Scientist: A proline in a surface loop marks this site on bS16, a small ribosomal subunit protein from Candidatus Dojkabacteria. The binder is a 71-residue minibinder.

Target: MVKLRLTRTGKKHAPQYRIIAISARTKRDGKALEILGHYNPMTKPSTIVINKDRVKYWLENGAQPTDTVANMLVKEGILPKPADKKQFSKQPGRKKQEREQAKAAAAKTEQPAEAAAE

Starting binder: DDDDYTEEQLEEQVRLYFRMMRFYYRKYLRYRRNGRAARRYWRRYRRMRRYFRRVGRRYVRRVLRRLLRNQ

A model of the two together, with the target as the first chain:
Amino acid sequence: MVKLRLTRTGKKHAPQYRIIAISARTKRDGKALEILGHYNPMTKPSTIVINKDRVKYWLENGAQPTDTVANMLVKEGILPKPADKKQFSKQPGRKKQEREQAKAAAAKTEQPAEAAAE
Amino acid sequence: DDDDYTEEQLEEQVRLYFRMMRFYYRKYLRYRRNGRAARRYWRRYRRMRRYFRRVGRRYVRRVLRRLLRNQ
């Protein structure tokens, strides 16, 4: 799987970033498959340069952007905004939900419209 | 919602999500005998389909708004 993420460039007091395509199976020391653009937060307004055609290519081939890159793509108009929900908090009890969903699914499988057989 | 993107941007988003849907649907078909991979690609396909339908509705609304305003 390929991810689209930022990698920091520049020196300690001059943060600049590149947007890269990189394999998720490769550790963080792995080489980028492609450089897709750069981001300079120090300019006003901040500079975002994205090769839109290459980003679309990777997305069409199953690449997964990180949240930070996805937000940049939304700002650039490449991706639509999410459903306006900022979900930074994890849903607690995910395992509990899975248990409840399995239980409900089992009950529904046994009960669908057979009660209407009358 | 509609005002965040131009009509051209919405059209491009529709095209992008359609191609992503198609990619994951093809992957699902290719790996449907591998239950873990098949479920993964089907979930991704459904997620892309949700986005495709949402942005598609926004695009249609934008086009209709433009056409009706010209009346």

Colleague: The structures are models, so every binding effect here is a prediction, not a measurement. That proline is target P80, flanked by binder Y5, Q13, Y17, Y51 and V55. The binder's first helix also crosses target K56 to G62. Each variant is compared with the template, the best design so far.

Scientist: Binder Q9 grazes target E76 and G77, while Q13 hydrogen-bonds to the G77 backbone and lies against L79 and P80. Does Q9Y with Q13H weaken predicted binding?

Colleague: Yes, greatly, leaving no reliable pose. Histidine may not reproduce glutamine's backbone bond, but either change could be responsible.

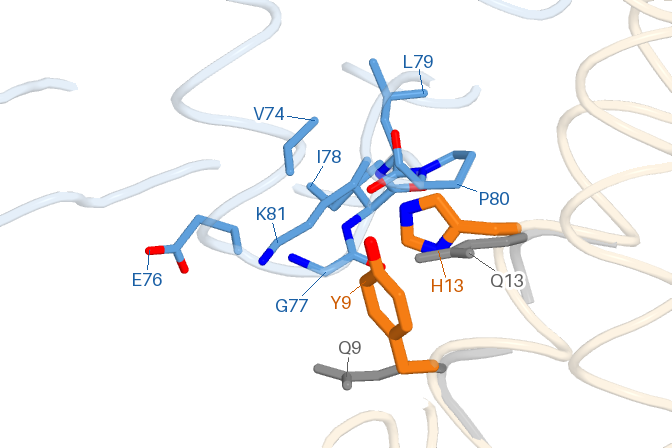
Q9Y and Q13H near target E76, G77, L79 and P80, with old side chains gray, new ones orange and the target blue. Here and below, any dashes link polar atoms that lie close in one sampled model; a bond that most other predictions lack is treated as absent in the text.

Scientist: R47, in the binder's second helix, has no lasting target contact. Determine whether modelled binding rises after R47S.

Colleague: Yes, it rises, and this becomes the template. The pose shifts, but the serine has no lasting partner either, so contacts don't explain the gain.

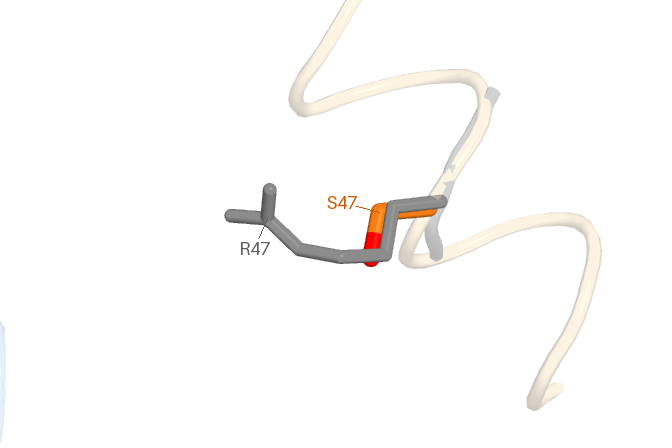
R47S, with no target residue close enough to draw.

Scientist: Binder F23 rests on target N61 and G62. Predict which way F23L shifts affinity.

Colleague: Downward; affinity likely drops sharply, and the model finds no convincing pose. Glycine leaves the backbone exposed, which a flat ring probably covers better than branched leucine.

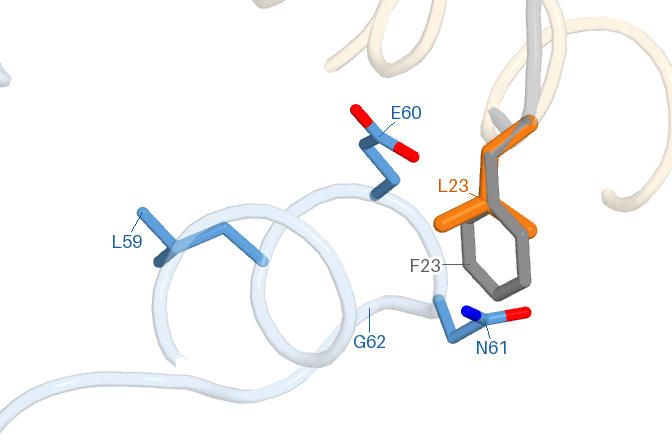
F23L beside target L59 to G62.

Scientist: F18, in the first helix, doesn't engage the target. Does F18T weaken it?

Colleague: No, predicted binding looks unaffected, so the template stays. The pose moves, but threonine also stays clear, suggesting this ring is dispensable.

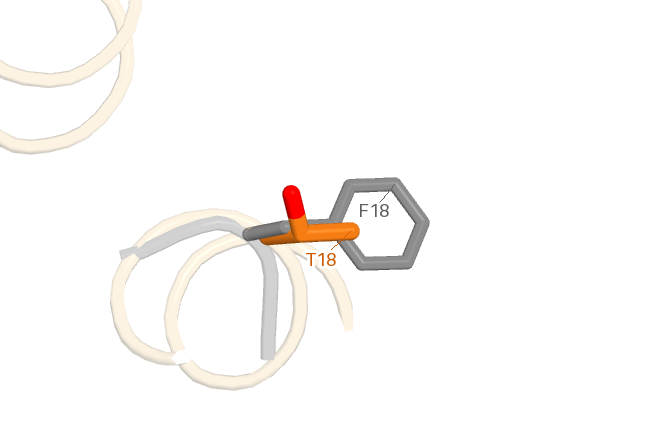
F18T, with no target residue nearby.

Scientist: Binder E12 forms a salt bridge with target K56, and M21 has no regular partner. Determine whether binding rises after E12Y with M21Y.

Colleague: No, it is predicted to fall steeply. In a shifted pose, Y12 meets target K56 and I78 and bonds to the K52 backbone, while Y21 finds nothing. Those contacts may not repay the lost charge pair, though M21Y could also be costly.

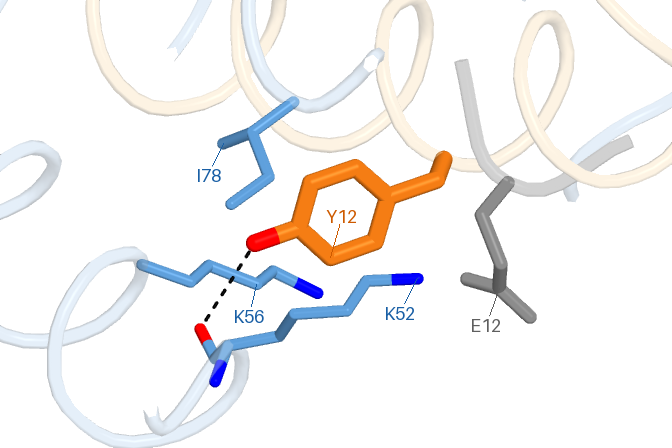
E12Y with target K52, K56 and I78.

Scientist: Predict the direction for F18I with F23M. Binder F18 is free of the target, and F23 covers target N61 and G62.

Colleague: Downward; affinity likely drops a long way, with no dependable pose. Since position 18 tolerates threonine, I suspect the loss of the ring at 23.

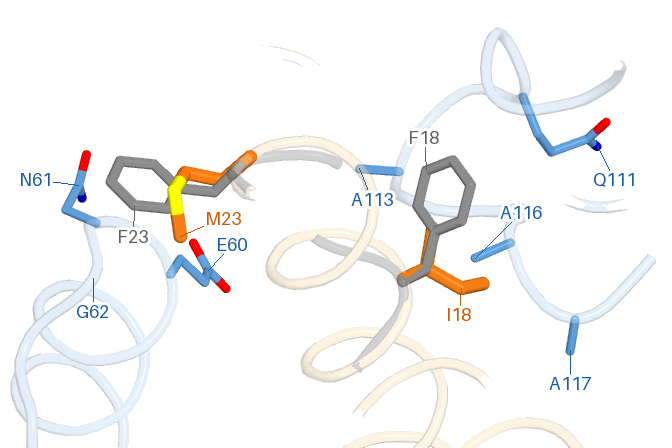
F18I and F23M, with target E60, N61 and G62 among the residues drawn.

Scientist: Binder R15 holds no target residue, while Y17 sits against target L79 and P80. Does R15K with Y17W weaken binding?

Colleague: Yes, severely, in the prediction. K15 stays unengaged and W17 keeps the same partners, but the pose shifts. Binder L16 reaches target I78, while Y5 loses P80 and its bond to the L79 backbone. The larger ring may displace the binder, though neither change is isolated.

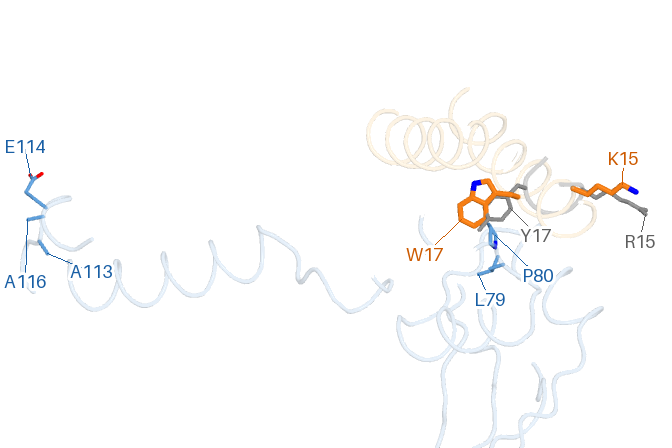
R15K and Y17W, with target L79 and P80 among the residues drawn.

Scientist: Determine whether binding rises after R15Y alone, at that same unengaged position.

Colleague: No, computed binding falls heavily, and no pose is trustworthy. The old arginine's contacts offer no explanation.

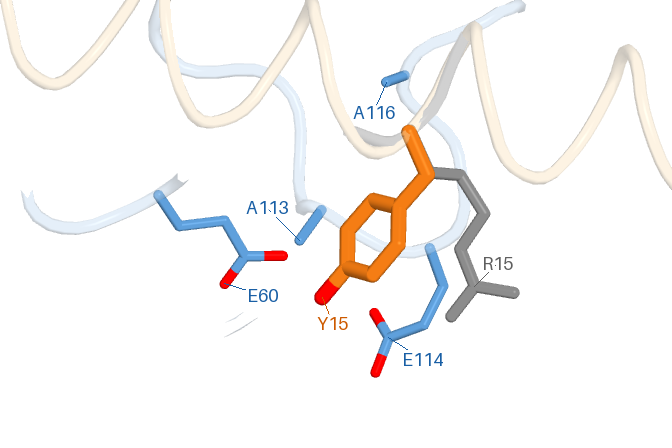
R15Y with target E60, A113, E114 and A116.

Scientist: Neither E11 in the first helix nor R49 in the second holds on to the target. Predict the direction for E11K with R49L.

Colleague: Upward; affinity likely rises, and both join the template. The pose shifts without either new residue gaining a firm contact, so the cause is unclear.

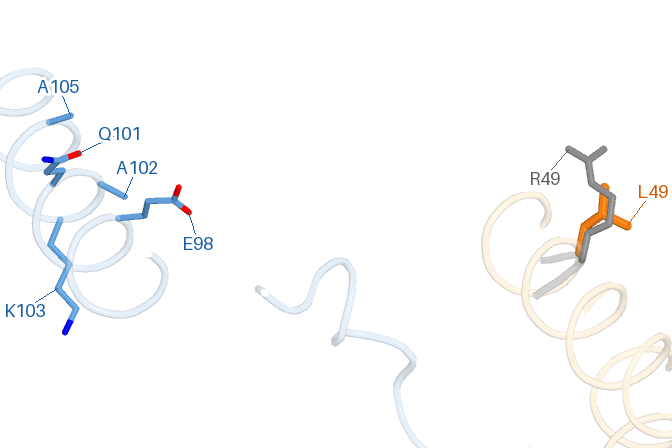
R49L with target E98, Q101, A102, K103 and A105.

Scientist: Binder Y17 lies on target L79 and P80, and F23 spans E60 to G62. Does Y17F with F23L weaken binding?

Colleague: Yes, it is expected to weaken greatly, with no settled pose. F23L does that alone on an earlier template, so this says little about the hydroxyl of Y17.

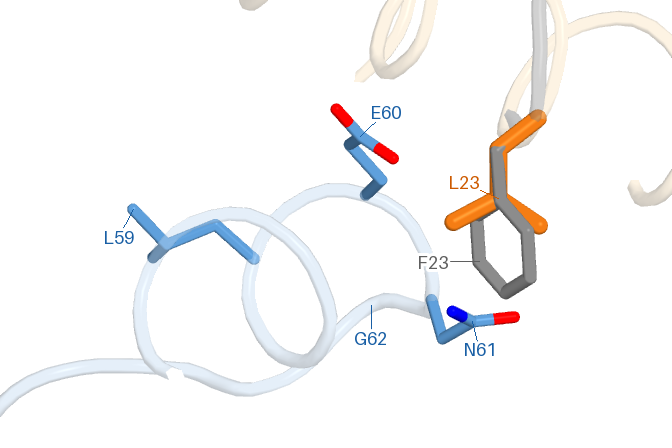
F23L against target L59 to G62.

Scientist: Determine whether binding rises after F23A with Y51F. Binder F23 covers that same stretch, and Y51 touches target P80.

Colleague: No, modelled binding falls far. A23 only brushes its partners, while F51 keeps P80. Binder L16, M20 and Y24 find new contacts, but Y24 loses its bond to target Q64, Y5 its bond to the K81 backbone, and V55 its hold on P80. The missing ring at 23 is the likelier cause, though Y51F may contribute.

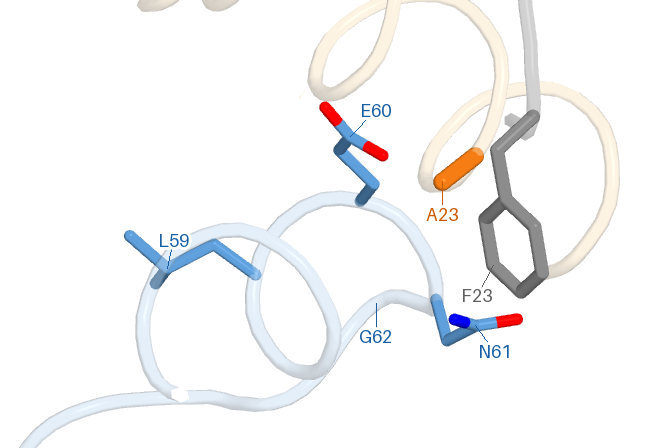
F23A beside target L59 to G62.

Scientist: Binder L16 nestles against target K56, L59 and E60, next to the patch under F23. Predict the direction for L16Q with F23H.

Colleague: Downward; affinity likely drops sharply, and no credible pose emerges. Both changes put polar groups where hydrophobic side chains sat, which plausibly spoils the packing.

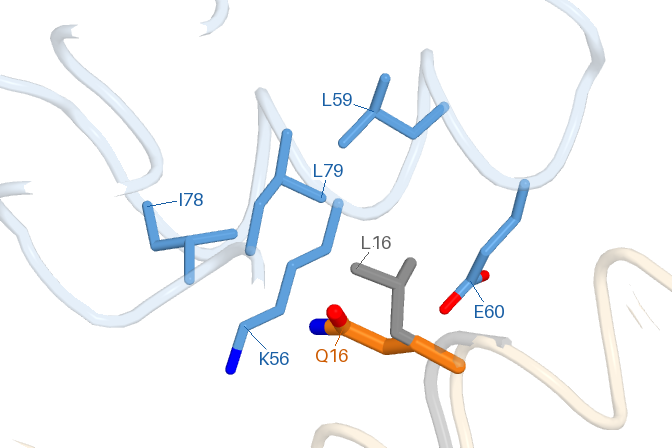
L16Q with target K56, L59, E60, I78 and L79.

Scientist: Binder R15 still has no stable partner. Does R15I weaken binding?

Colleague: No, predicted binding looks unaffected, and the template stands. Isoleucine makes no contact either. The earlier loss with tyrosine therefore seems to reflect something other than a need for positive charge.

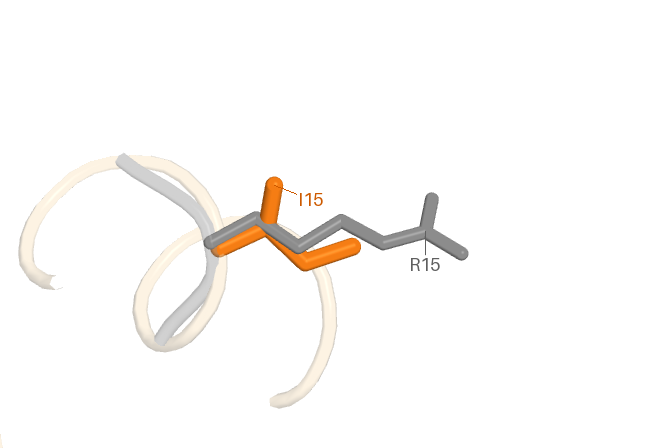
R15I, with no target residue in range.

Scientist: R46 and R50, in the second helix, both lack consistent target contacts. Determine whether binding rises after R46L with R50Y.

Colleague: Yes, it rises in the model, giving a new template. L46 remains free, but the pose shifts: binder Y50 and Y51 settle on target A83, and R44 reaches Q64. Rings around alanine's methyl group may help, as may less positive charge near a lysine-rich loop. Neither change can take sole credit.

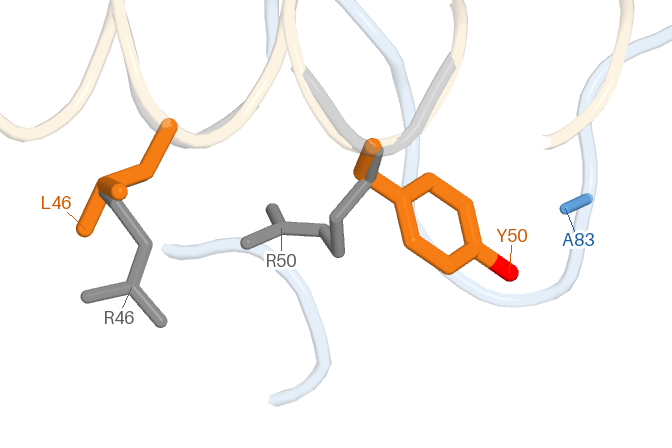
R46L and R50Y with target A83.

Scientist: Binder S47 now hydrogen-bonds to the backbone of target Q87, and R54 leans on A83. Predict the direction for S47Y with R54Y.

Colleague: Neither direction; affinity is likely about unchanged, so the template stays. Y54 keeps A83, but Y47 loses the backbone bond. As the pose moves, binder Y24 leaves target G62 and Y51 leaves A83. The contacts don't show what makes up for this.

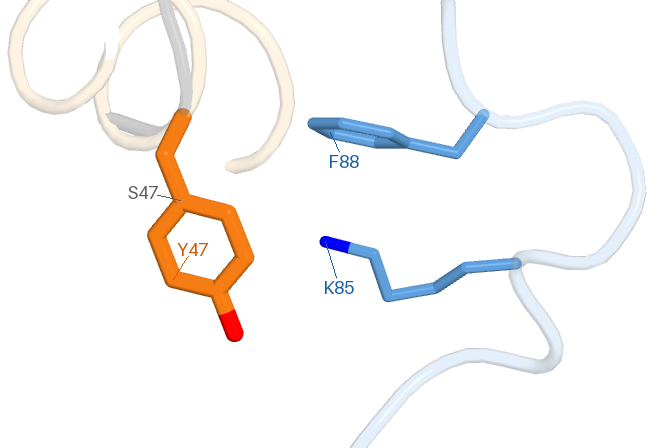
S47Y near target K85 and F88.

Scientist: Binder Y41 has no fixed partner, and R44 lies against target Q64. Does Y41F with R44D weaken binding?

Colleague: Yes, the predicted loss is large, and the pose becomes uncertain. Aspartate reverses the charge and may be too short to reach Q64, although Y41F cannot be cleared.

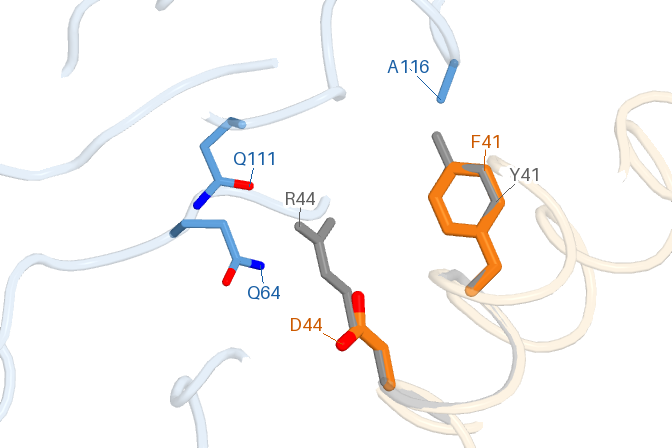
Y41F and R44D with target Q64, Q111 and A116.

Scientist: Binder F23 covers target E60 to G62, and Y50 rests on A83. Determine whether binding rises after F23Y with Y50L.

Colleague: No, it stays flat in the prediction, and neither is kept. In a shifted pose, Y23 retains the packing and adds a bond to the target N61 backbone, while L50 lets go of A83. A gain and a loss may cancel. Tyrosine's fit supports the idea that position 23 needs a six-membered aromatic ring.

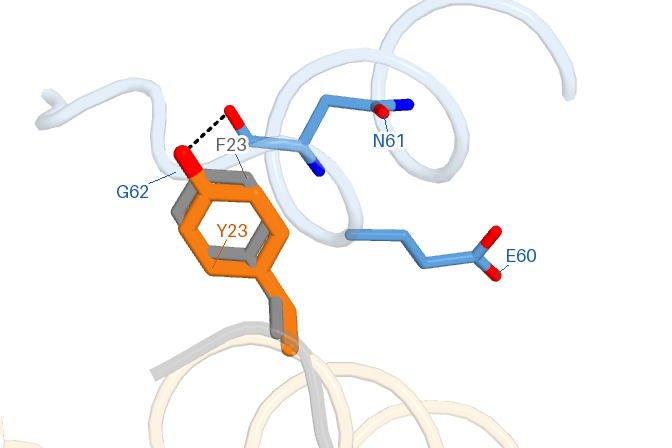
F23Y with target E60, N61 and G62.

Scientist: Predict the direction for S47Y alone, where the serine bonds to the target Q87 backbone.

Colleague: Downward; affinity likely drops. Y47 finds no partner, and the pose shifts, taking binder Y50 and Y51 off target A83 and Y51 off P82. Small serine probably lets this loop lie close. By comparison, R54Y may have offset the damage earlier.

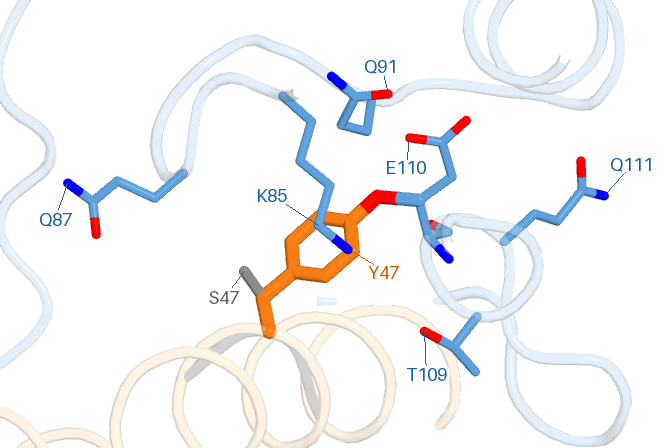
S47Y with target K85, Q87, Q91 and T109 to Q111.

Scientist: Which design comes out best overall?

Colleague: The template carrying E11K, R46L, S47 in place of R47, R49L and R50Y. Its predicted binding is far better than the start's, with a confidently modelled interface.

Final binder: DDDDYTEEQLKEQVRLYFRMMRFYYRKYLRYRRNGRAARRYWRRYLSMLYYFRRVGRRYVRRVLRRLLRNQ

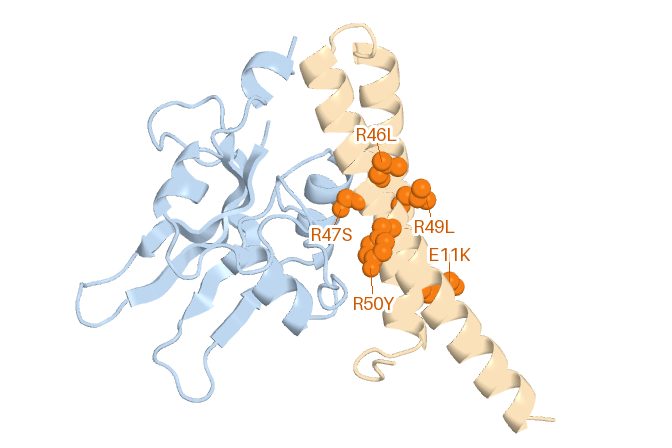
The final complex, with the target pale blue, the binder pale orange and changed side chains as orange spheres.

Scientist: What does this target want from a binder?

Colleague: The predictions favor a flat aromatic at binder position 23, phenylalanine or probably tyrosine, over target E60 to G62, with hydrophobic L16 and M20 against L59. Binder D4, E12 and R19 supply opposite charges for target K81, K56 and E60, while Y5 and Q13 bond to the backbone around G77. Binder Y17, Y51 and V55 enclose target P80, Y50 covers A83, and small, polar S47 reaches the Q87 backbone. Binder Y24 and long-chained R44 meet target Q64. Many of these roles rest on modelled contacts or paired changes alone.

The predictions also favor replacing some unengaged arginines in the second helix. The clearest things to avoid are leucine at 23 and tyrosine at 15 or 47. Paired changes further caution against other nonaromatic residues at 23, losing the charge at 12, histidine at 13, a polar residue at 16, tryptophan at 17 and an acid at 44.